# Substitutions in a nanobody against a Bacillaceae Cu+-exporting ATPase

The target is a Cu+-exporting ATPase from Bacillaceae, possibly a single domain of it.

Target sequence: MKEVVLLDIKGMHCPNCPAKVERSVLKMEGIKQVKVDYDTESGSVIFDNNLTGVQQIINRIGQMGFDATESHNKNLVE

Starting nanobody, numbered sequentially along the chain: QVQLQESGGGLVQAGGSLRLSCAASGTTISDYGMGWYRQAPGKEREFVATIISYDMTYYADSVKGRFTISRDNAKNTVYLQMNSLKPEDTAVYYCAVDKLGILFRDAKYAYWGQGTQVTVSS

A model of the two together, with the target as the first chain:
Amino acid sequence: MKEVVLLDIKGMHCPNCPAKVERSVLKMEGIKQVKVDYDTESGSVIFDNNLTGVQQIINRIGQMGFDATESHNKNLVE
Amino acid sequence: QVQLQESGGGLVQAGGSLRLSCAASGTTISDYGMGWYRQAPGKEREFVATIISYDMTYYADSVKGRFTISRDNAKNTVYLQMNSLKPEDTAVYYCAVDKLGILFRDAKYAYWGQGTQVTVSS
């Protein structure tokens, strides 16, 4: 089943950092789409929740040296 | 560059239906999150519905079961089918698109249409 998560992503200090995060996360099994924005320090990930999860995505980004946390967009919490 | 044109608003009696359309130009809607917000007089603009990649849809609680969002990628157009309309649905309805693919973010990173008035009389 497809699920979407919004992330706050801190520690991106270069314009190419979003592309690096996108490429790394896209390699994970179950990732369908990832978009990362430098100016807003945020990202979105669409994934198959049978194959991966929010914590695994956060951990992957953390391994790159960035700090990802789940963003609580009130329009999506329901 | 990116332009959104809403249409389909009007005056309708309570219990009636309207279908809003939002034609996009300058971009391909399949790459973006698209959706609808509305603003009633004296109120803040509020989220109504969004459709994102893989045709995933999300609705505000106040419209669930009554409104349906859809899109036609060949026409580069998003629709909002509004059924069982109530007077509290009266508002200006805005189409929006967001480059992050998730419409629920800060409006400064979204492209907005001009809006279309929906008036539901009792």

The structures and outcomes that follow are computed predictions, and none has been verified by experiment.

## CDR contacts along the target's strands

Trial 1 makes D31L+S53I+L100T in the starting nanobody, the current lead. D31 hydrogen-bonds through its backbone to target K35, and S53 bonds to target Q33. L100 lies against target K35, V36 and D37, with a backbone hydrogen bond to S44. The predicted binding call is a loss. The variant cannot be placed reliably, but isoleucine lacks serine's hydroxyl and threonine offers less nonpolar surface than leucine, so either could contribute.

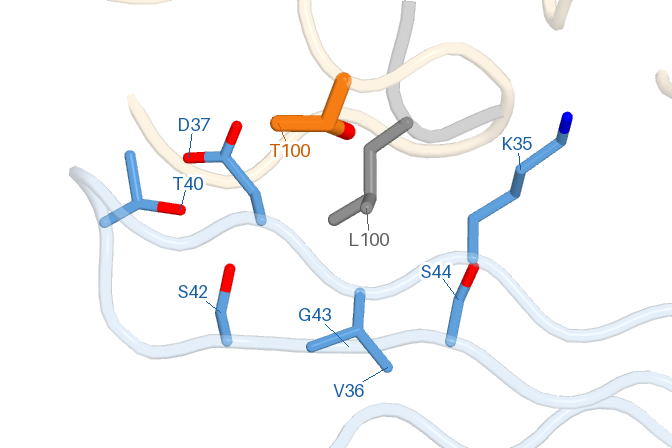
L100T near target K35, V36, D37 and S44, with the old side chain in gray, the new one in orange and target residues in blue. Dashes in these pictures mark polar contacts in a single prediction; a bond that most other predictions lack is treated as absent in the text.

Trial 2 is S53T+M56S+R105H. S53 bonds to target Q33, M56 covers target K2, E3, V4 and I46, and R105 hydrogen-bonds to target S42. With these substitutions, the binder likely ranks far below the current lead. Its position is uncertain, though serine probably covers much less of the V4 and I46 patch than methionine.

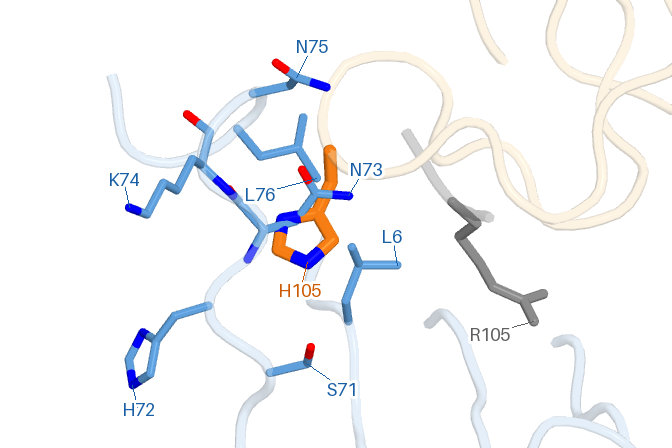
R105H laid onto the earlier design's pose, near target L6 and S71 to L76.

Trial 3, D31Q+S53N+Y54M, alters the residues bonded to target K35 and Q33, along with Y54, which rests against target K2, K32 and I46 and hydrogen-bonds to the K32 backbone. Predicted binding trails that of the current lead by a wide margin. No dependable structure emerges, but methionine supplies neither tyrosine's ring nor its hydroxyl.

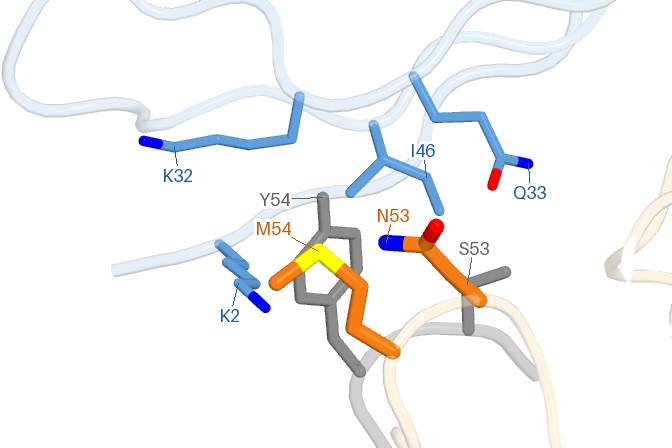
Y54M and S53N beside target K2, K32, Q33 and I46.

Trial 4 is Y54R+I102V+R105H. Y54 sits by target K2 and K32, I102 touches target V4, L6 and S44, and R105 bonds to target S42. The computed call is a loss. The new contacts are unresolved, although an arginine between target lysines may be repelled.

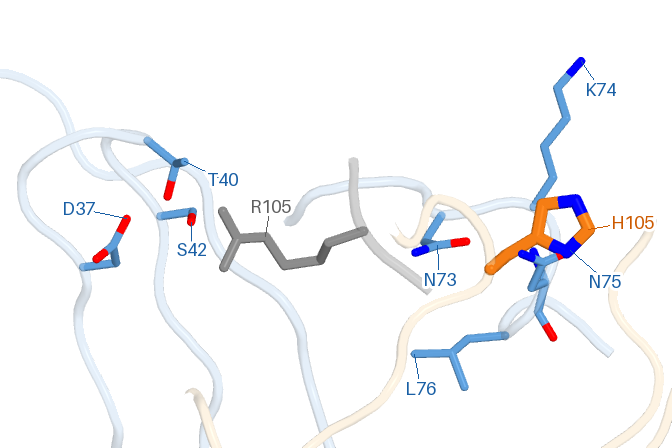
R105H laid onto the earlier design's pose, with target D37, T40, S42 and N73 to L76.

Trial 5, L100A+R105P, replaces the leucine lying along target K35 to D37 and the arginine bonded to target S42. The binder likely ranks below the current lead, with no clear placement. Alanine may leave a gap, while proline cannot donate a hydrogen bond and constrains the loop.

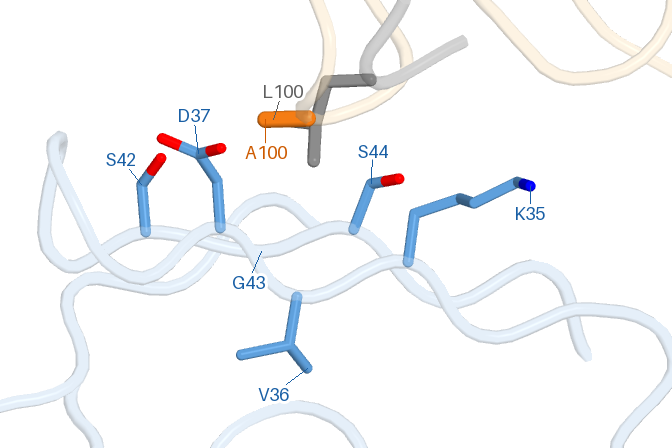
L100A facing target K35 to D37 and S42 to S44.

## CDR1, CDR2 and the aromatic side chains

Trial 6 is D31G+Y59F. D31 bonds to target K35 through its backbone, and Y59 has no consistent partner. Predicted binding resembles that of the current lead, and neither substitution is kept. G31 retains the bond, which needs no side chain, and F59 stays clear of the target, probably explaining the tolerance.

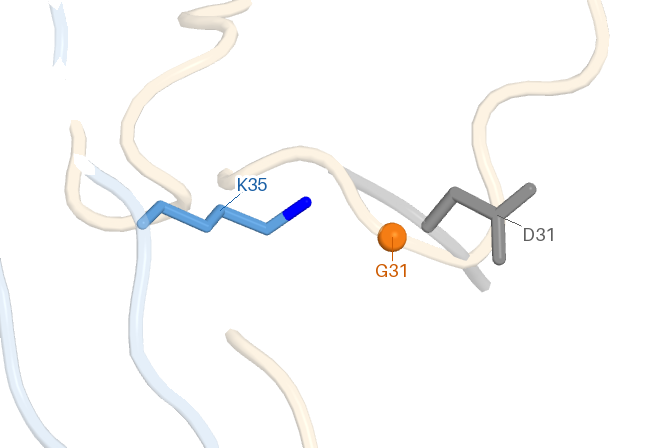
D31G next to target K35.

Trial 7 is S53L+G101Y+F104T. S53 bonds to target Q33 and G101 grazes target K35. F104 lies against target N73, N75 and L76, with a backbone bond to N73. The modelled call is a loss. Without a trustworthy structure the cause is open, but leucine removes a polar group and tyrosine may crowd the space around glycine.

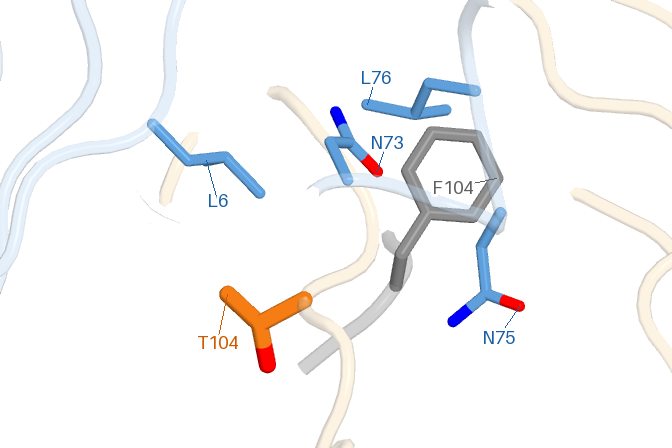
F104T near target L6, N73, N75 and L76.

Trial 8, Y54E+Y109M, replaces the tyrosines that meet target K2, K32 and I46 and target T40, respectively. The binder likely ranks below the current lead, and its orientation is unsettled. A negative charge near the lysines may not make up for the loss of these rings.

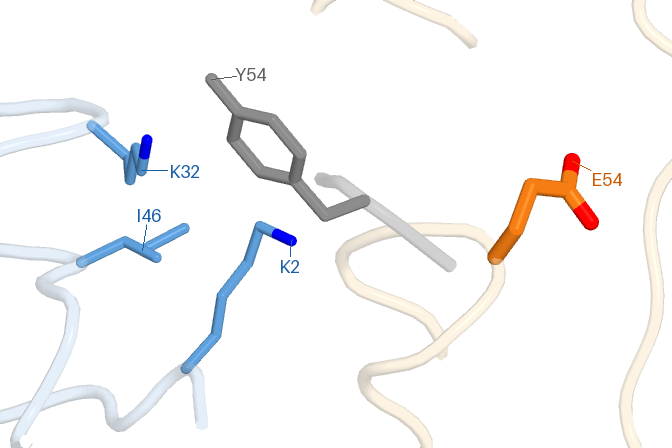
Y54E laid onto the earlier design's pose, beside target K2, K32 and I46.

Trial 9 is I52F+M56V. Both old residues touch target V4, and M56 also reaches target K2, E3 and I46. Predicted binding is on a par with that of the current lead, which stays unchanged. F52 still meets V4, while V56 keeps only K2 and V4. The binder's Y58 trades its contact with target L76 for a hydrogen bond to the V4 backbone. This patch seems to accept different nonpolar shapes.

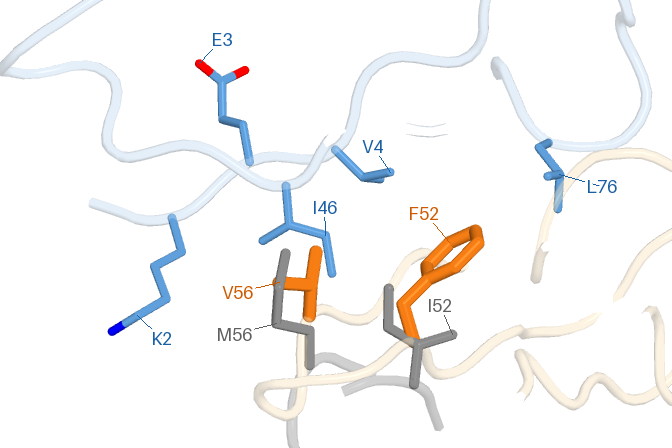
M56V and I52F around target K2, E3, V4, I46 and L76.

## Beside the target's C-terminal loop

Trial 10 is Y58W+F104S. Y58 touches target V4 and L76, and F104 lies along target N73, N75 and L76. The predicted call is a gain, and this variant becomes the current lead. W58 extends to target V77, S104 makes a backbone bond to target N75, and the binder's D31 exchanges its backbone bond for a salt bridge with target K35. The larger indole plausibly covers more nonpolar surface, though neither substitution is tested alone.

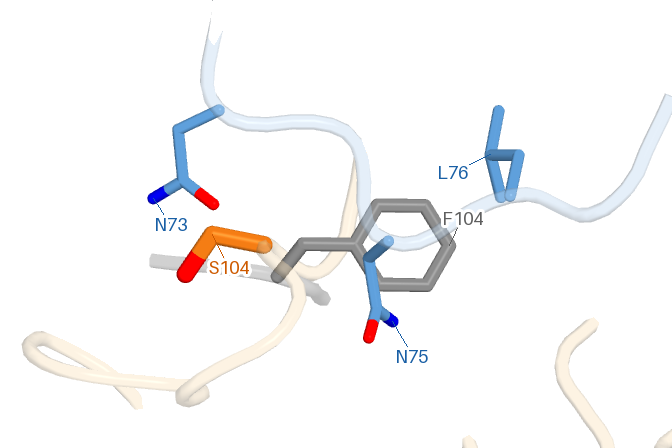
F104S beside target N73, N75 and L76.

Trial 11 is Y59D+L103I+S104G. Y59 and L103 only brush target V77 and N75, respectively, while S104 has its backbone bond to N75. The binder likely ranks far below the current lead. D59 has no lasting contact, I103 skims target L76, and G104 loses the bond. The D31 salt bridge reverts to a backbone bond. W58 gains a hydrogen bond to the target L76 backbone and L100 a contact with target D37, but these apparently do not compensate, perhaps because glycine loosens CDR3.

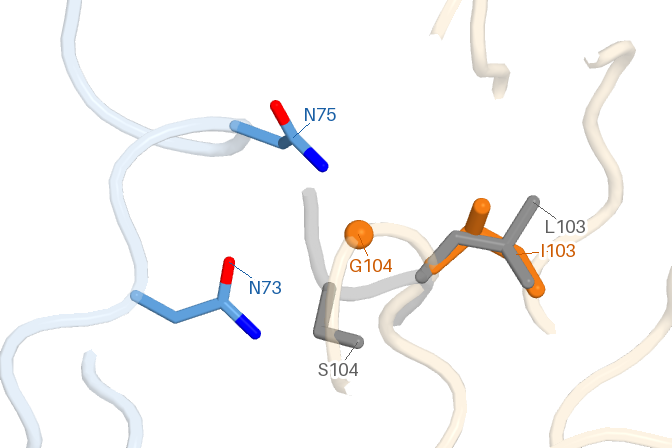
S104G and L103I near target N73 and N75.

Trial 12 is Y54Q+W58Y+L103H. Y54 meets target K2, K32 and I46, W58 spans target V4, L76 and V77, and L103 grazes target N75. Predicted binding falls far short of the current lead's. No reliable complex is obtained, but losing one ring and shrinking another probably reduces packing.

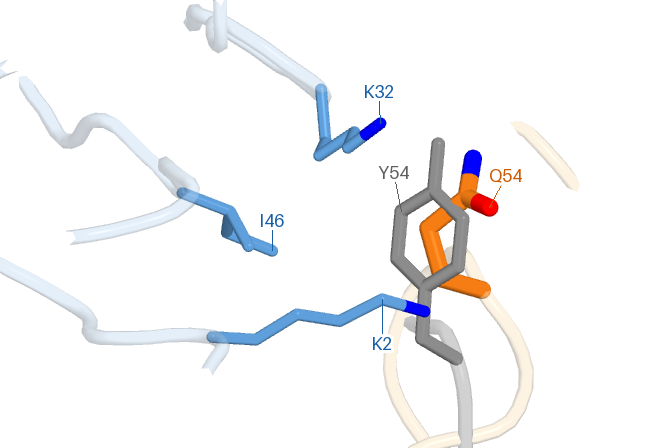
Y54Q beside target K2, K32 and I46.

Trial 13 is D31Y+G101T+L103R. D31 forms the salt bridge to target K35, G101 lies lightly against target Q33, K35 and S44, and L103 brushes target N75. The computed call is a large loss, with the binding geometry unresolved. Tyrosine cannot form the salt bridge, and branched threonine may fit poorly in glycine's place.

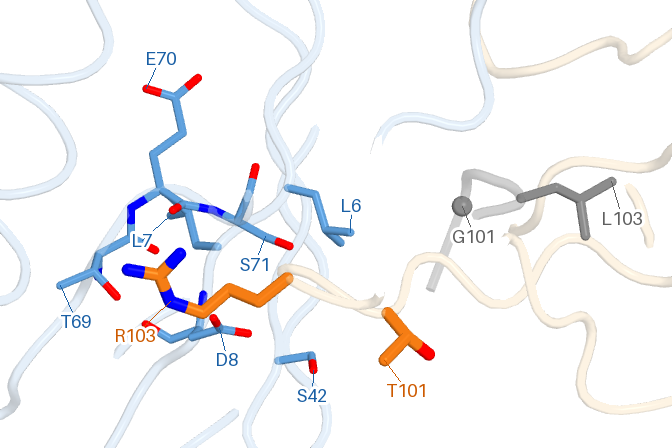
L103R and G101T laid onto the earlier design's pose, with target L6 to D8, S42 and T69 to S71.

Trial 14, S53N+L103P, changes the hydrogen-bond partner of target Q33 and the leucine skirting target N75. The binder likely ranks far below the current lead. N53 keeps the bond, P103 grazes target L76, and framework F47 gains contact with L76. However, target K35 loses its contact with L100, and its salt bridge to D31 gives way to a backbone bond. Proline may reshape CDR3, although its effect is not isolated.

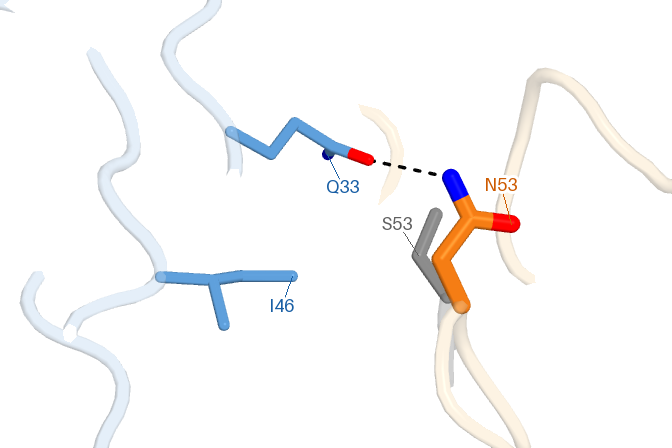
S53N near target Q33 and I46.

Trial 15 is D31L+W58M+L103V. D31 pairs with target K35, W58 covers target V4, L76 and V77, and L103 lightly meets target N75. Predicted binding lags far behind that of the current lead. The placement is unreliable, but losing both the charge and the broad indole is a plausible cause.

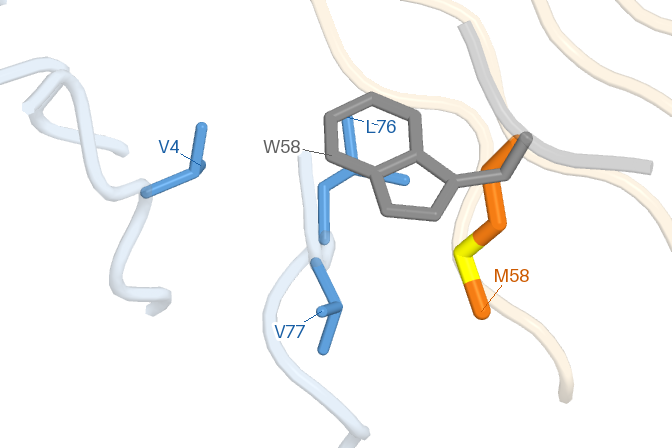
W58M facing target V4, L76 and V77.

## The patch around target V4 and L6

Trial 16 is I52K+I102M+S104A. I52 touches target V4 and I46, I102 touches target V4 and L6, and S104 bonds to target N75. The predicted call is a large loss. The model finds no firm position, and burying a lysine against nonpolar residues would probably be costly.

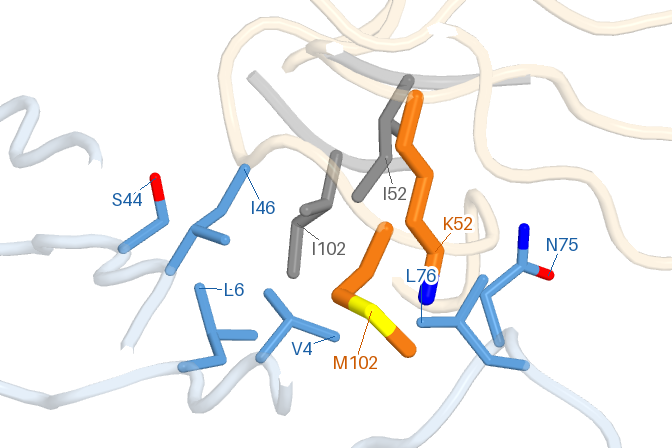
I102M and I52K laid onto the earlier design's pose, near target V4, L6, S44 and I46.

Trial 17 is K99D+I102L+S104L. K99 forms a salt bridge with target D37, I102 rests on target V4 and L6, and S104 bonds to target N75. The binder likely ranks far below the current lead. Its contacts cannot be assigned, but aspartate at 99 would turn attraction to D37 into repulsion.

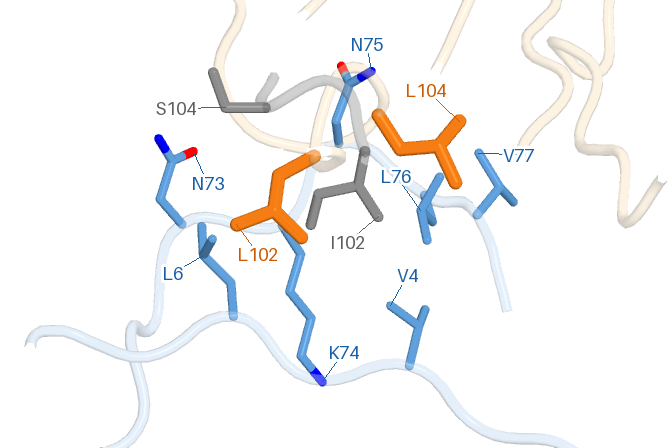
I102L and S104L laid onto the earlier design's pose, near target V4, L6 and N73 to V77.

Trial 18 is Y59F+I102R+S104F. Y59 brushes target V77, I102 covers target V4 and L6, and S104 bonds to target N75. Predicted binding surpasses that of the current lead, and all three substitutions are carried forward. R102 keeps contact with L6 and hydrogen-bonds to target T40. F104 now settles onto V4 and L6, away from the loop it touched in the starting design. F59 has no regular contact, while M56 gains target V4 and I46, and D31 adds a backbone bond to target K35. Arginine may reach out to a polar partner while phenylalanine takes over the nonpolar patch, but their contributions cannot be separated.

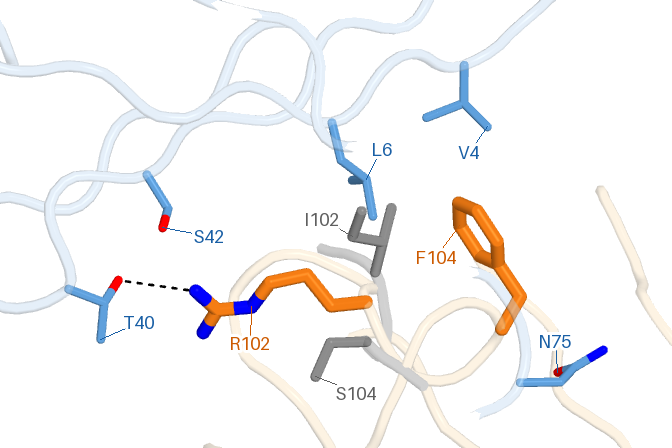
S104F and I102R, with the old binder laid onto the new pose, near target V4, L6, T40, S42 and N75.

Trial 19 is Y54F+W58L. Y54 lies against target K2, K32 and I46 and bonds to the K32 backbone, while W58 touches target V4. The modelled call is a large loss. F54 retains the packing and adds target Q33 but loses the hydrogen bond, and L58 merely skims target L76. The missing hydroxyl, the lost contact with V4, or both may be responsible.

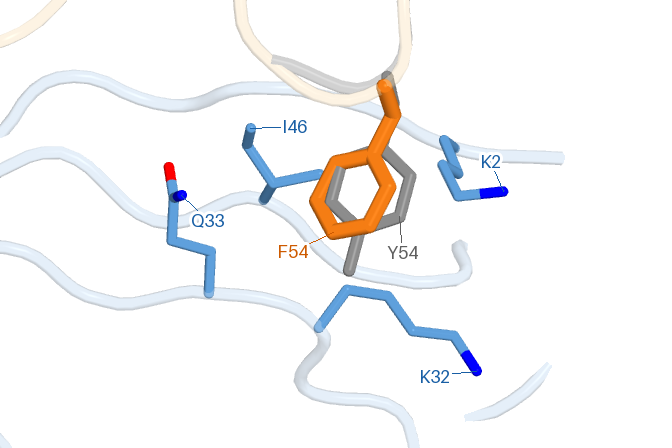
Y54F among target K2, K32, Q33 and I46.

## What the target asks of a binder

The best design is the trial 18 variant, which differs from the start by Y58W+Y59F+I102R, position 104 having returned to phenylalanine. It is predicted to bind far better than the starting nanobody, with moderate confidence in the modelled interface.

Final sequence: QVQLQESGGGLVQAGGSLRLSCAASGTTISDYGMGWYRQAPGKEREFVATIISYDMTWFADSVKGRFTISRDNAKNTVYLQMNSLKPEDTAVYYCAVDKLGRLFRDAKYAYWGQGTQVTVSS

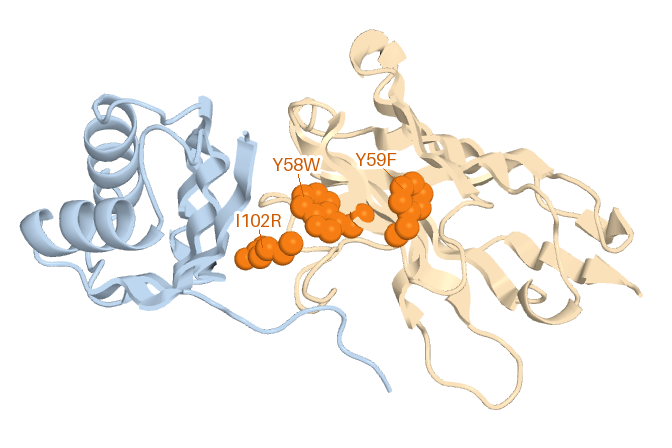
The final complex, with the target in pale blue, the binder in pale orange and side chains that differ from the start as orange spheres.

The predictions favor nonpolar cover for target V4, L6 and I46, supplied by I52, M56, W58 and F104 of the binder, with some freedom of shape at 52 and 56. They favor tyrosine at 54, offering a ring to target K2 and K32 and a hydrogen bond to the K32 backbone. Around this core, the binder's S53 bonds to target Q33, D31 and K99 complement the charges of target K35 and D37, and L100 lies across the strands. R102 and Y109 meet target T40, while R105 holds the target's C-terminal loop at S71, N75 and L76, partly through backbone bonds.

The predictions disfavor replacing Y54, shrinking W58 or L100, putting a charge at 52 and reversing the charge at 99. Variants altered at 53, 101, 103 or 105 also fare poorly, even though 101 and 103 make little contact. Because every trial combines substitutions, these cautions apply most firmly to the combinations tried.